The target was excreted virulence factor EspC from Propionibacteriales, possibly a single domain of it: MSKRVSPEEIRASATELEKVADRLDDEFDAFLNRVYDIGPAAGEAEMVGQVVGSGLDEAEVVVIEAVESVVDGLHWFVEALRIMADTYEAAEDQNVQHVEEAWPGD

The starting binder was a nanobody of 116 residues: EVQLVESGGGLVQAGGSLGLSCSASGLTVSDNSMGWYRQAPGKQREFVARINKSGYKRYADTVKGRFTISRDNAKNTVYLQMNSLKPEDTAVYYCSSRYGGQPIYWGQGTLVTVSS

Backbone model:
Amino acid sequence: MSKRVSPEEIRASATELEKVADRLDDEFDAFLNRVYDIGPAAGEAEMVGQVVGSGLDEAEVVVIEAVESVVDGLHWFVEALRIMADTYEAAEDQNVQHVEEAWPGD
Amino acid sequence: EVQLVESGGGLVQAGGSLGLSCSASGLTVSDNSMGWYRQAPGKQREFVARINKSGYKRYADTVKGRFTISRDNAKNTVYLQMNSLKPEDTAVYYCSSRYGGQPIYWGQGTLVTVSS
């Protein structure tokens, strides 16, 4: 006899994963801002539409894209968990209704 | 080359709404993580909202429930709908892209002033 999947437990896991993903995203943004001066505080950032942070080499771009992909993947998984919780909740509601209809209070 | 042009800023009363646009050229908004940041006078830049390549949207705690980021891939434009504005939202708002095989890009910014 297996334990029923709890939509509430799945949603709690999604929320905890979201906190981790958001923190990684924040720390990465802070790192990029400090290392590459990509914020608007630099005088060169006031130039309209100009490239800020020019001089990234191919290795730096690859690392940046890799971290962005990890953050994006984690956020995607958060949404998948929430969809899963909704799906399990809907299925459990239908199962309860079907049992009640099959046994209409005899 | 790559340009990000913000528009839609202005003066609005507290409790009001304002929609910002960021028109991009030289990059595809659906291929990049696009963000909105703001900087109030005398303060450091702060994150406001981000929409990643898969469409996941993230907001700073101070704007959750009031602001909505979105994009229109056909117009290559990112939006920030700002509702229930407060004087604390007064800042220059910047659109940004963090990657896509290119340097990090910023627009020129658009000023939003919220009067009480």

The site was largely helical and had two kinds of surface. The target's E18, D22, D25, D26, D29, E65, E68 and D72 formed an acidic face, met mainly by the binder's CDR2 and CDR3. Its loop residues I38, P40, V48, V51 and V52 formed a nonpolar patch, met by the end of CDR3 and the framework. All structures and binding outcomes described here were computed, not measured.

The first mutant, R98Q in CDR3, was predicted to bind worse than the starting design. R98 had formed salt bridges with the target's D25, D29 and E68 and rested against F28. Glutamine can donate hydrogen bonds, but it is shorter and neutral, which probably made it a poor partner for these carboxylates. The mutant could not be placed reliably.

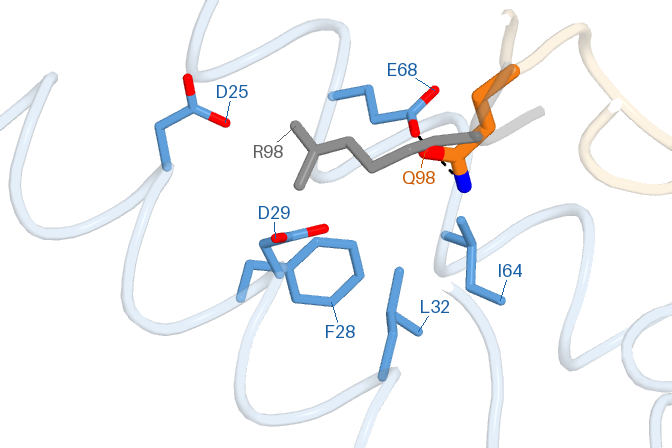
R98Q, with the old side chain in gray, the new one in orange and target residues, including D25, F28, D29 and E68, in blue. These views use one predicted model apiece and draw its polar contacts as dashes; the description keeps to bonds found in a majority of the models.

With Y56L in CDR2, predicted affinity fell. The tyrosine had hydrogen-bonded to the target's E18 and lain against H75 and E79. Leucine has neither the hydroxyl nor the flat ring, and without a dependable pose it was unclear which mattered more.

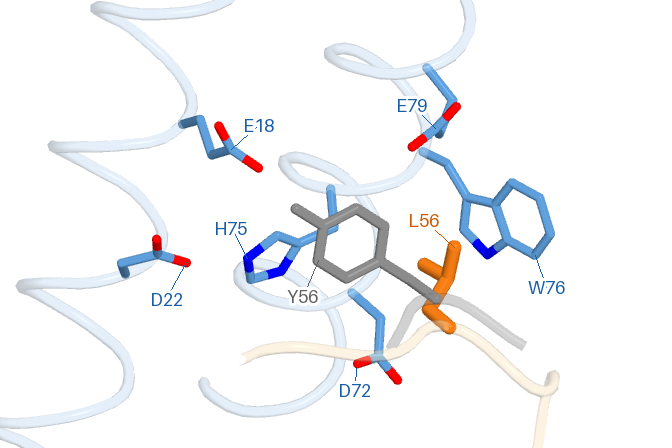
Y56L beside the target's E18, H75 and E79.

Combining S54N, Y56F, R58Y and I104W gave a predicted loss. The CDR2 swaps altered the serine bonded to target D72, removed the hydroxyl bonded to E18 and took away the charge paired with D22, D25 and D26. In CDR3, a bulkier ring replaced the isoleucine that had touched target I38. The new contacts were uncertain, and no single swap could be blamed.

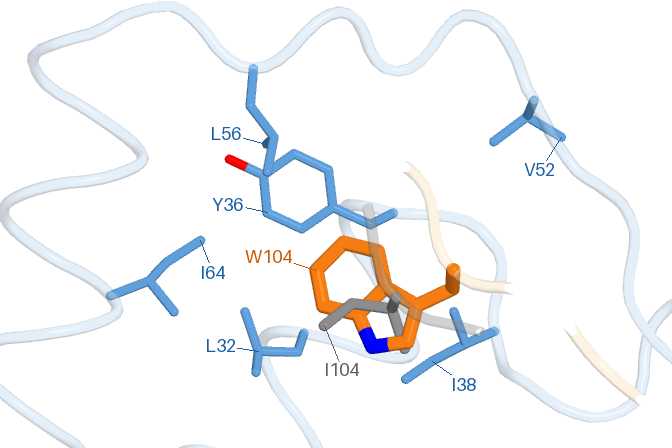
I104W among the target's Y36, I38 and V52.

R58N alone lowered predicted affinity. This CDR2 arginine had lain along target D22 and formed salt bridges with D22, D25 and D26. No trustworthy pose emerged, but a short, neutral asparagine presumably could neither span that cluster nor offset its charge.

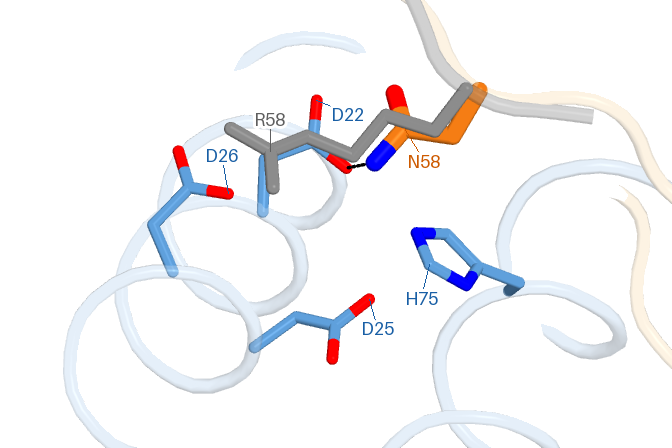
R58N near the target's D22, D25 and D26.

The R98F mutant was predicted to bind worse. Phenylalanine might in principle have kept the arginine's packing against target F28, but it could not pair with D25, D29 or E68. Its placement was unresolved, though the result suggested that nonpolar bulk was no substitute for charge here.

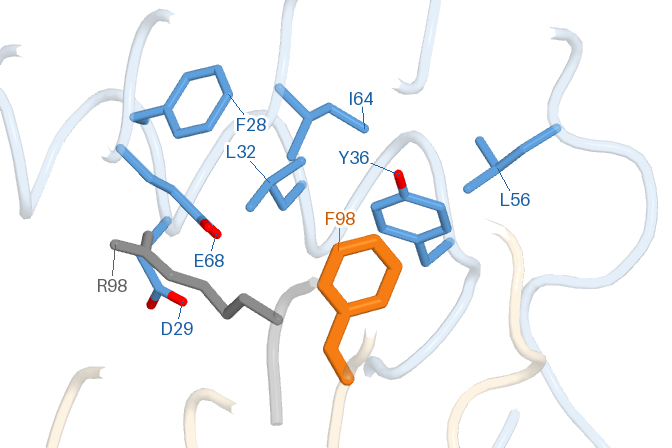
R98F with the target's F28, D29, L32 and E68.

Y56I, R58I, Y99G and Q102Y together brought a predicted loss. The isoleucines removed the groups that had bonded to target E18 and the nearby aspartates, while glycine removed a ring that had leaned on target I64 and E68. The binder's Q102 had no stable contact to lose. The mutant had no clear pose, so the lost CDR2 chemistry was only one plausible cause.

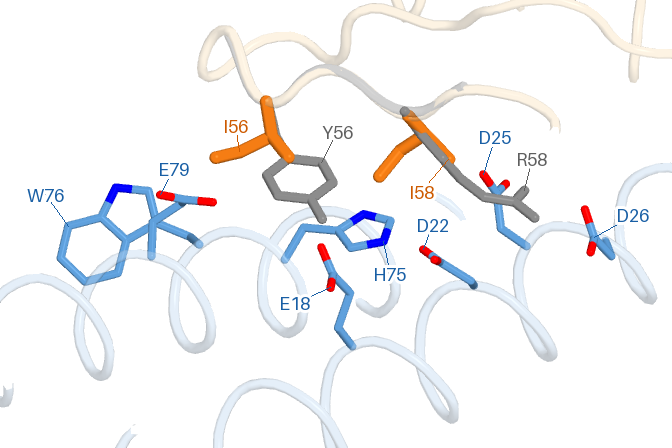
Y56I and R58I, overlaid on the earlier design's pose, near the target's E18, D22, D25 and D26.

Q102R left predicted affinity about the same and was not kept. Neither glutamine nor arginine engaged the target consistently from this CDR3 position, and elsewhere the binder's Y56 lost its packing against target E79. Added positive charge apparently did little without a partner, even against so acidic a target.

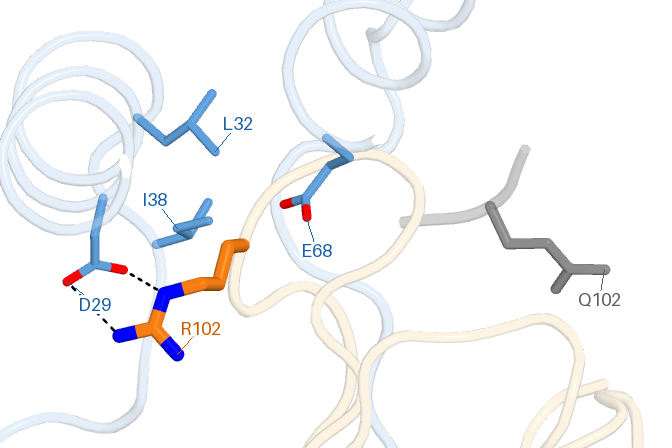
Q102R, with the old binder overlaid on the new pose, and the target's D29, L32, I38 and E68.

With N52W in CDR2, predicted affinity rose, and this mutant became the best design so far. The asparagine had touched and hydrogen-bonded to target D72. Tryptophan spread across the target's D25, V71, D72 and H75 and hydrogen-bonded to E68. Its broad indole probably suited the spot by covering more helical surface while still offering a donor. In CDR3, P103 also gained packing against target Y36 and L56.

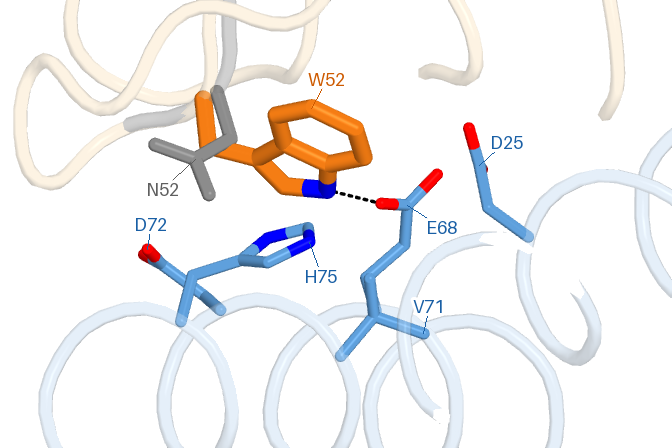
N52W with the target's D25, E68, V71, D72 and H75.

Adding K53N, R98K, G100L and P103R to that design caused a large predicted loss. The binder's K53 and G100 had only grazed the target, whereas R98 had bridged target D25, D29 and E68, and P103 had nestled against target L32, Y36, L56 and I64. Lysine may not have reproduced arginine's branched hydrogen bonding, and a charge at 103 may have suited its nonpolar neighbours poorly. No reliable pose was available to check either idea.

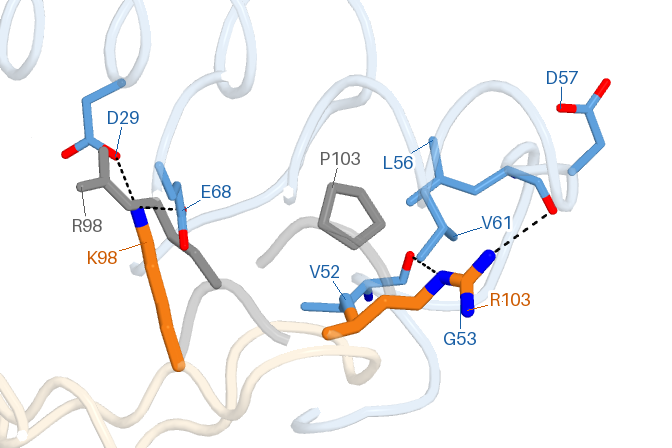
R98K and P103R near the target's D29, V52, L56 and E68.

The mutant carrying S54G, Y56N, R58N and P103K was predicted to bind far worse. It shortened the CDR2 side chains that had bonded to the target's D72, E18, D22, D25 and D26, and put a charge in the proline's nonpolar setting. Its own contacts could not be established. R58N had already been unfavorable alone and probably contributed.

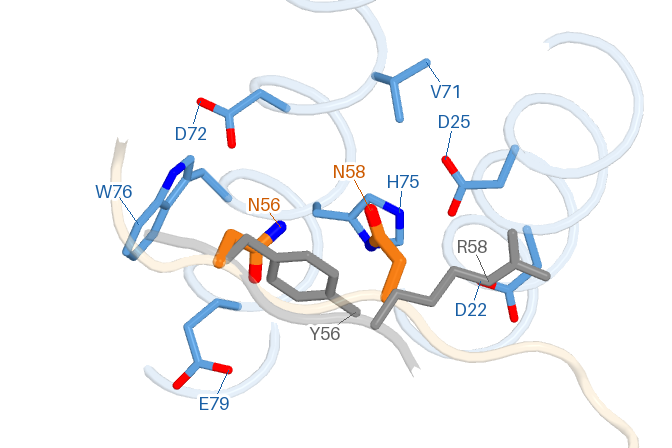
Y56N and R58N beside the target's D22, D25, D72 and H75.

Predicted affinity fell sharply with S33R, S54R, Y56F and R58K. Long arginines replaced small serines in CDR1 and CDR2 that had hydrogen-bonded to target E68 and D72, and phenylalanine lacked the hydroxyl for target E18. Lysine preserved the charge at 58. Crowding or the missing hydroxyl could have been responsible, but the pose was too uncertain to tell.

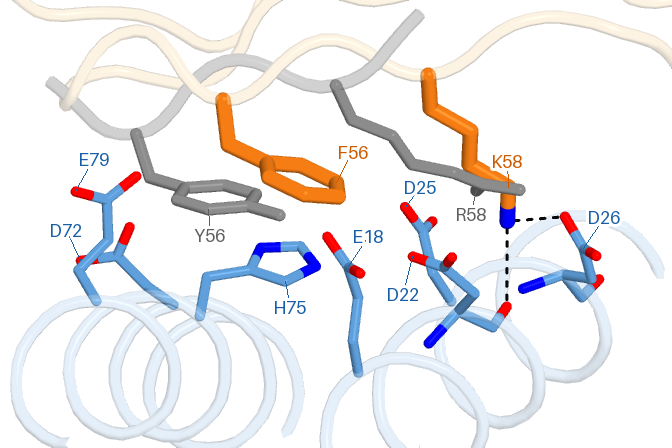
R58K and Y56F near the target's E18, D22, D25, D26 and H75.

R98Y produced a large predicted loss. It removed the arginine that paired with target D25, D29 and E68 and lay against F28 and L32, and no convincing pose remained. Like glutamine and phenylalanine, tyrosine is neutral, which pointed again to a need for charge at this position.

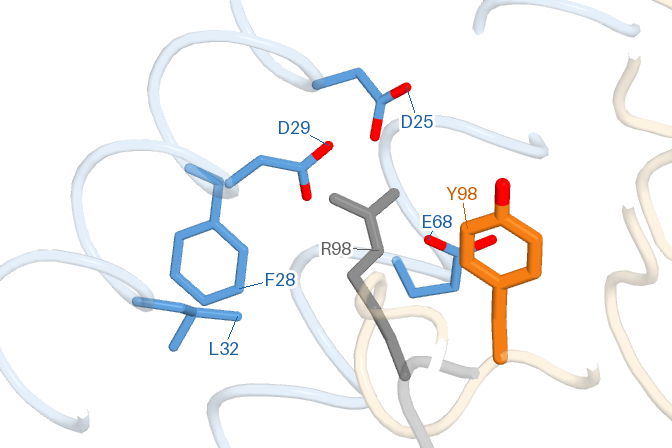
R98Y among the target's D25, F28, D29, L32 and E68.

The mutant carrying S33N, R58K, Y99K and G101A was predicted to bind better and became the best design so far, with N52W retained. The pose shifted. K58 kept the salt bridges to target D25 and D26, and still touched D22 and bonded to its backbone, though that salt bridge was lost. Where glycine had only brushed target L56 and V61, A101 packed against V61 and I64 and made a backbone hydrogen bond to E65. N33 and K99 merely skimmed target E68, to which S33 had been bonded, and Y99 had made little contact by this stage.

Elsewhere, the binder's Y56 gained packing against target E18 and a hydrogen bond to D22, and the G100 backbone bonded to target E68. W52 gave up its contacts with target E68 and D72, and S54 its backbone bond to D72. A methyl group meeting nonpolar surface was a plausible source of the gain, but none of the swaps was tested alone.

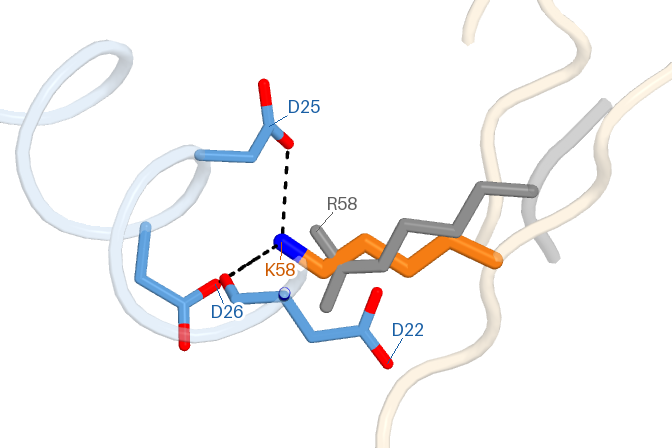
R58K beside the target's D22, D25 and D26.

On this new background, N33Y, R50P, Y56E and P103A sent predicted affinity far down. R50 in CDR2 had formed salt bridges with target D25 and D29, which proline could not make, and proline may also have distorted the strand. Glutamate brought negative charge toward target E18 and D22, while the other swaps altered residues next to target E68 and V51. The mutant could not be positioned with confidence, and the effects could not be separated.

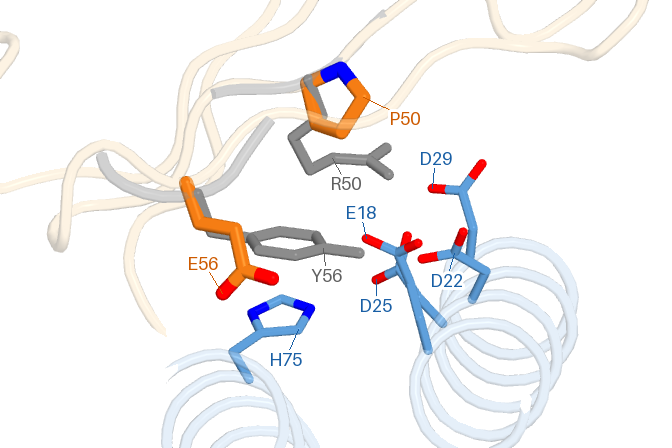
Y56E and R50P, overlaid on the earlier design's pose, near the target's E18, D22, D25 and D29.

Y56E by itself was predicted to bind far worse. The tyrosine had hydrogen-bonded to target E18 and D22 and packed against E18 and H75. The new contacts were undetermined, but glutamate, like leucine earlier, lacked the ring and hydroxyl, and it was probably also repelled by those acids.

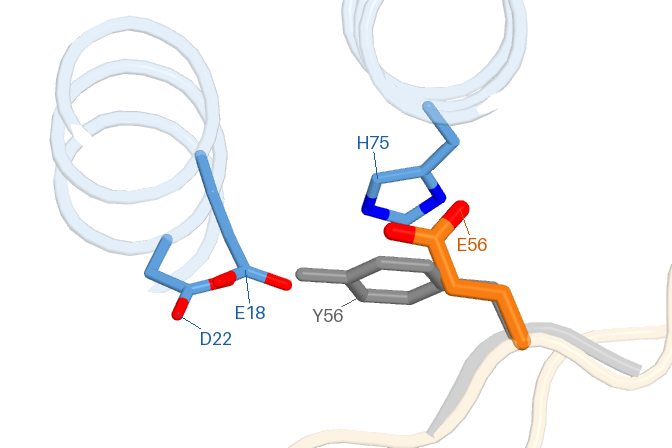
Y56E, overlaid on the earlier design's pose, with the target's E18, D22 and H75.

The CDR3 swap P103N led to a large predicted loss. Proline had rested on target V51, whereas asparagine found no lasting contact. The binder's R98 and I104 also lost their packing against target L32 and Y36, respectively. New contacts from W52, S54 and Y56 to target D72, W76 and D22 did not compensate. Proline probably both supplied nonpolar surface and held the loop in shape.

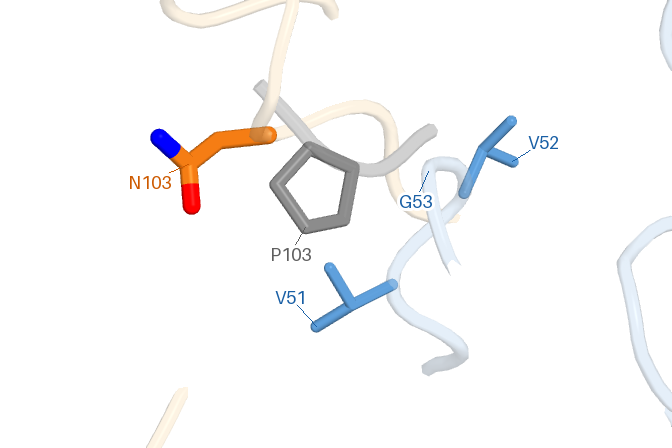
P103N beside the target's V51, V52 and G53.

With R50A, predicted affinity fell steeply. Alanine could not replace the arginine's salt bridges to target D25 and D29, and the mutant had no well-defined pose. The binder's R98 had reached the same aspartates but apparently was not enough without R50.

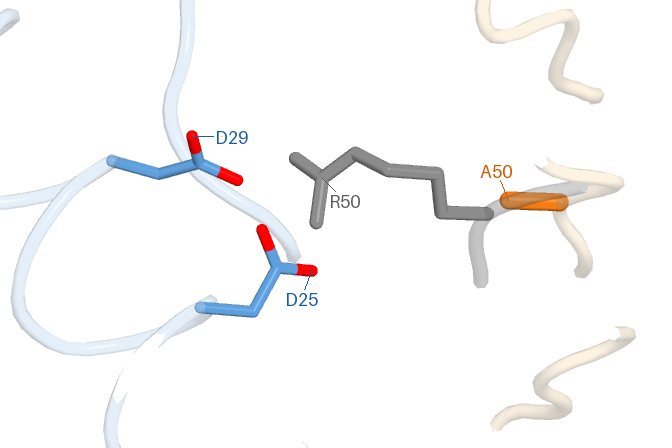
R50A near the target's D25 and D29.

The best design overall carried S33N, N52W, R58K, Y99K and G101A. It was predicted to bind far better than the start, with moderate confidence in the modelled interface.

Its sequence was: EVQLVESGGGLVQAGGSLGLSCSASGLTVSDNNMGWYRQAPGKQREFVARIWKSGYKKYADTVKGRFTISRDNAKNTVYLQMNSLKPEDTAVYYCSSRKGAQPIYWGQGTLVTVSS

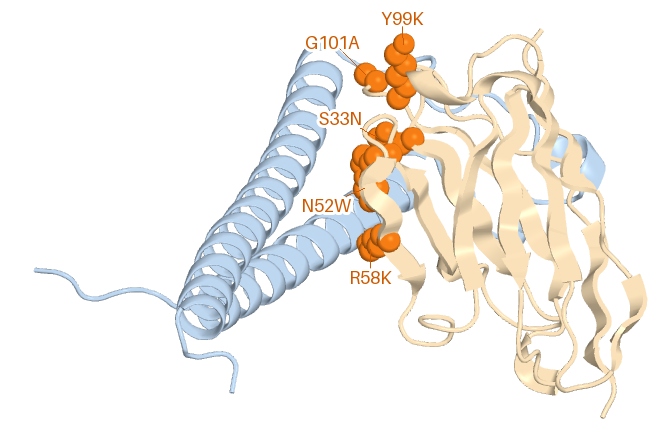
The final complex, with the target in pale blue, the binder in pale orange and the side chains that differ from the start as orange spheres.

The predictions favored positive charge placed directly against the target's D25, D26 and D29: arginine at binder positions 50 and 98, and lysine or arginine at 58. Beside these they favored aromatics able to donate hydrogen bonds, with tryptophan at 52 covering target V71 and H75 and tyrosine at 56 reaching target E18 and D22. In CDR3 they favored proline at 103 against nonpolar surface and, less certainly, alanine at 101 against target V61 and I64. The binder's I104 kept a backbone bond to target V52, though its side chain was never tested alone.

The swaps to avoid, by these predictions, were neutral residues at 50, 58 or 98, an acidic or aliphatic residue at 56, and a polar replacement for P103. Extra charge at 102, where it had no steady partner, brought no predicted gain.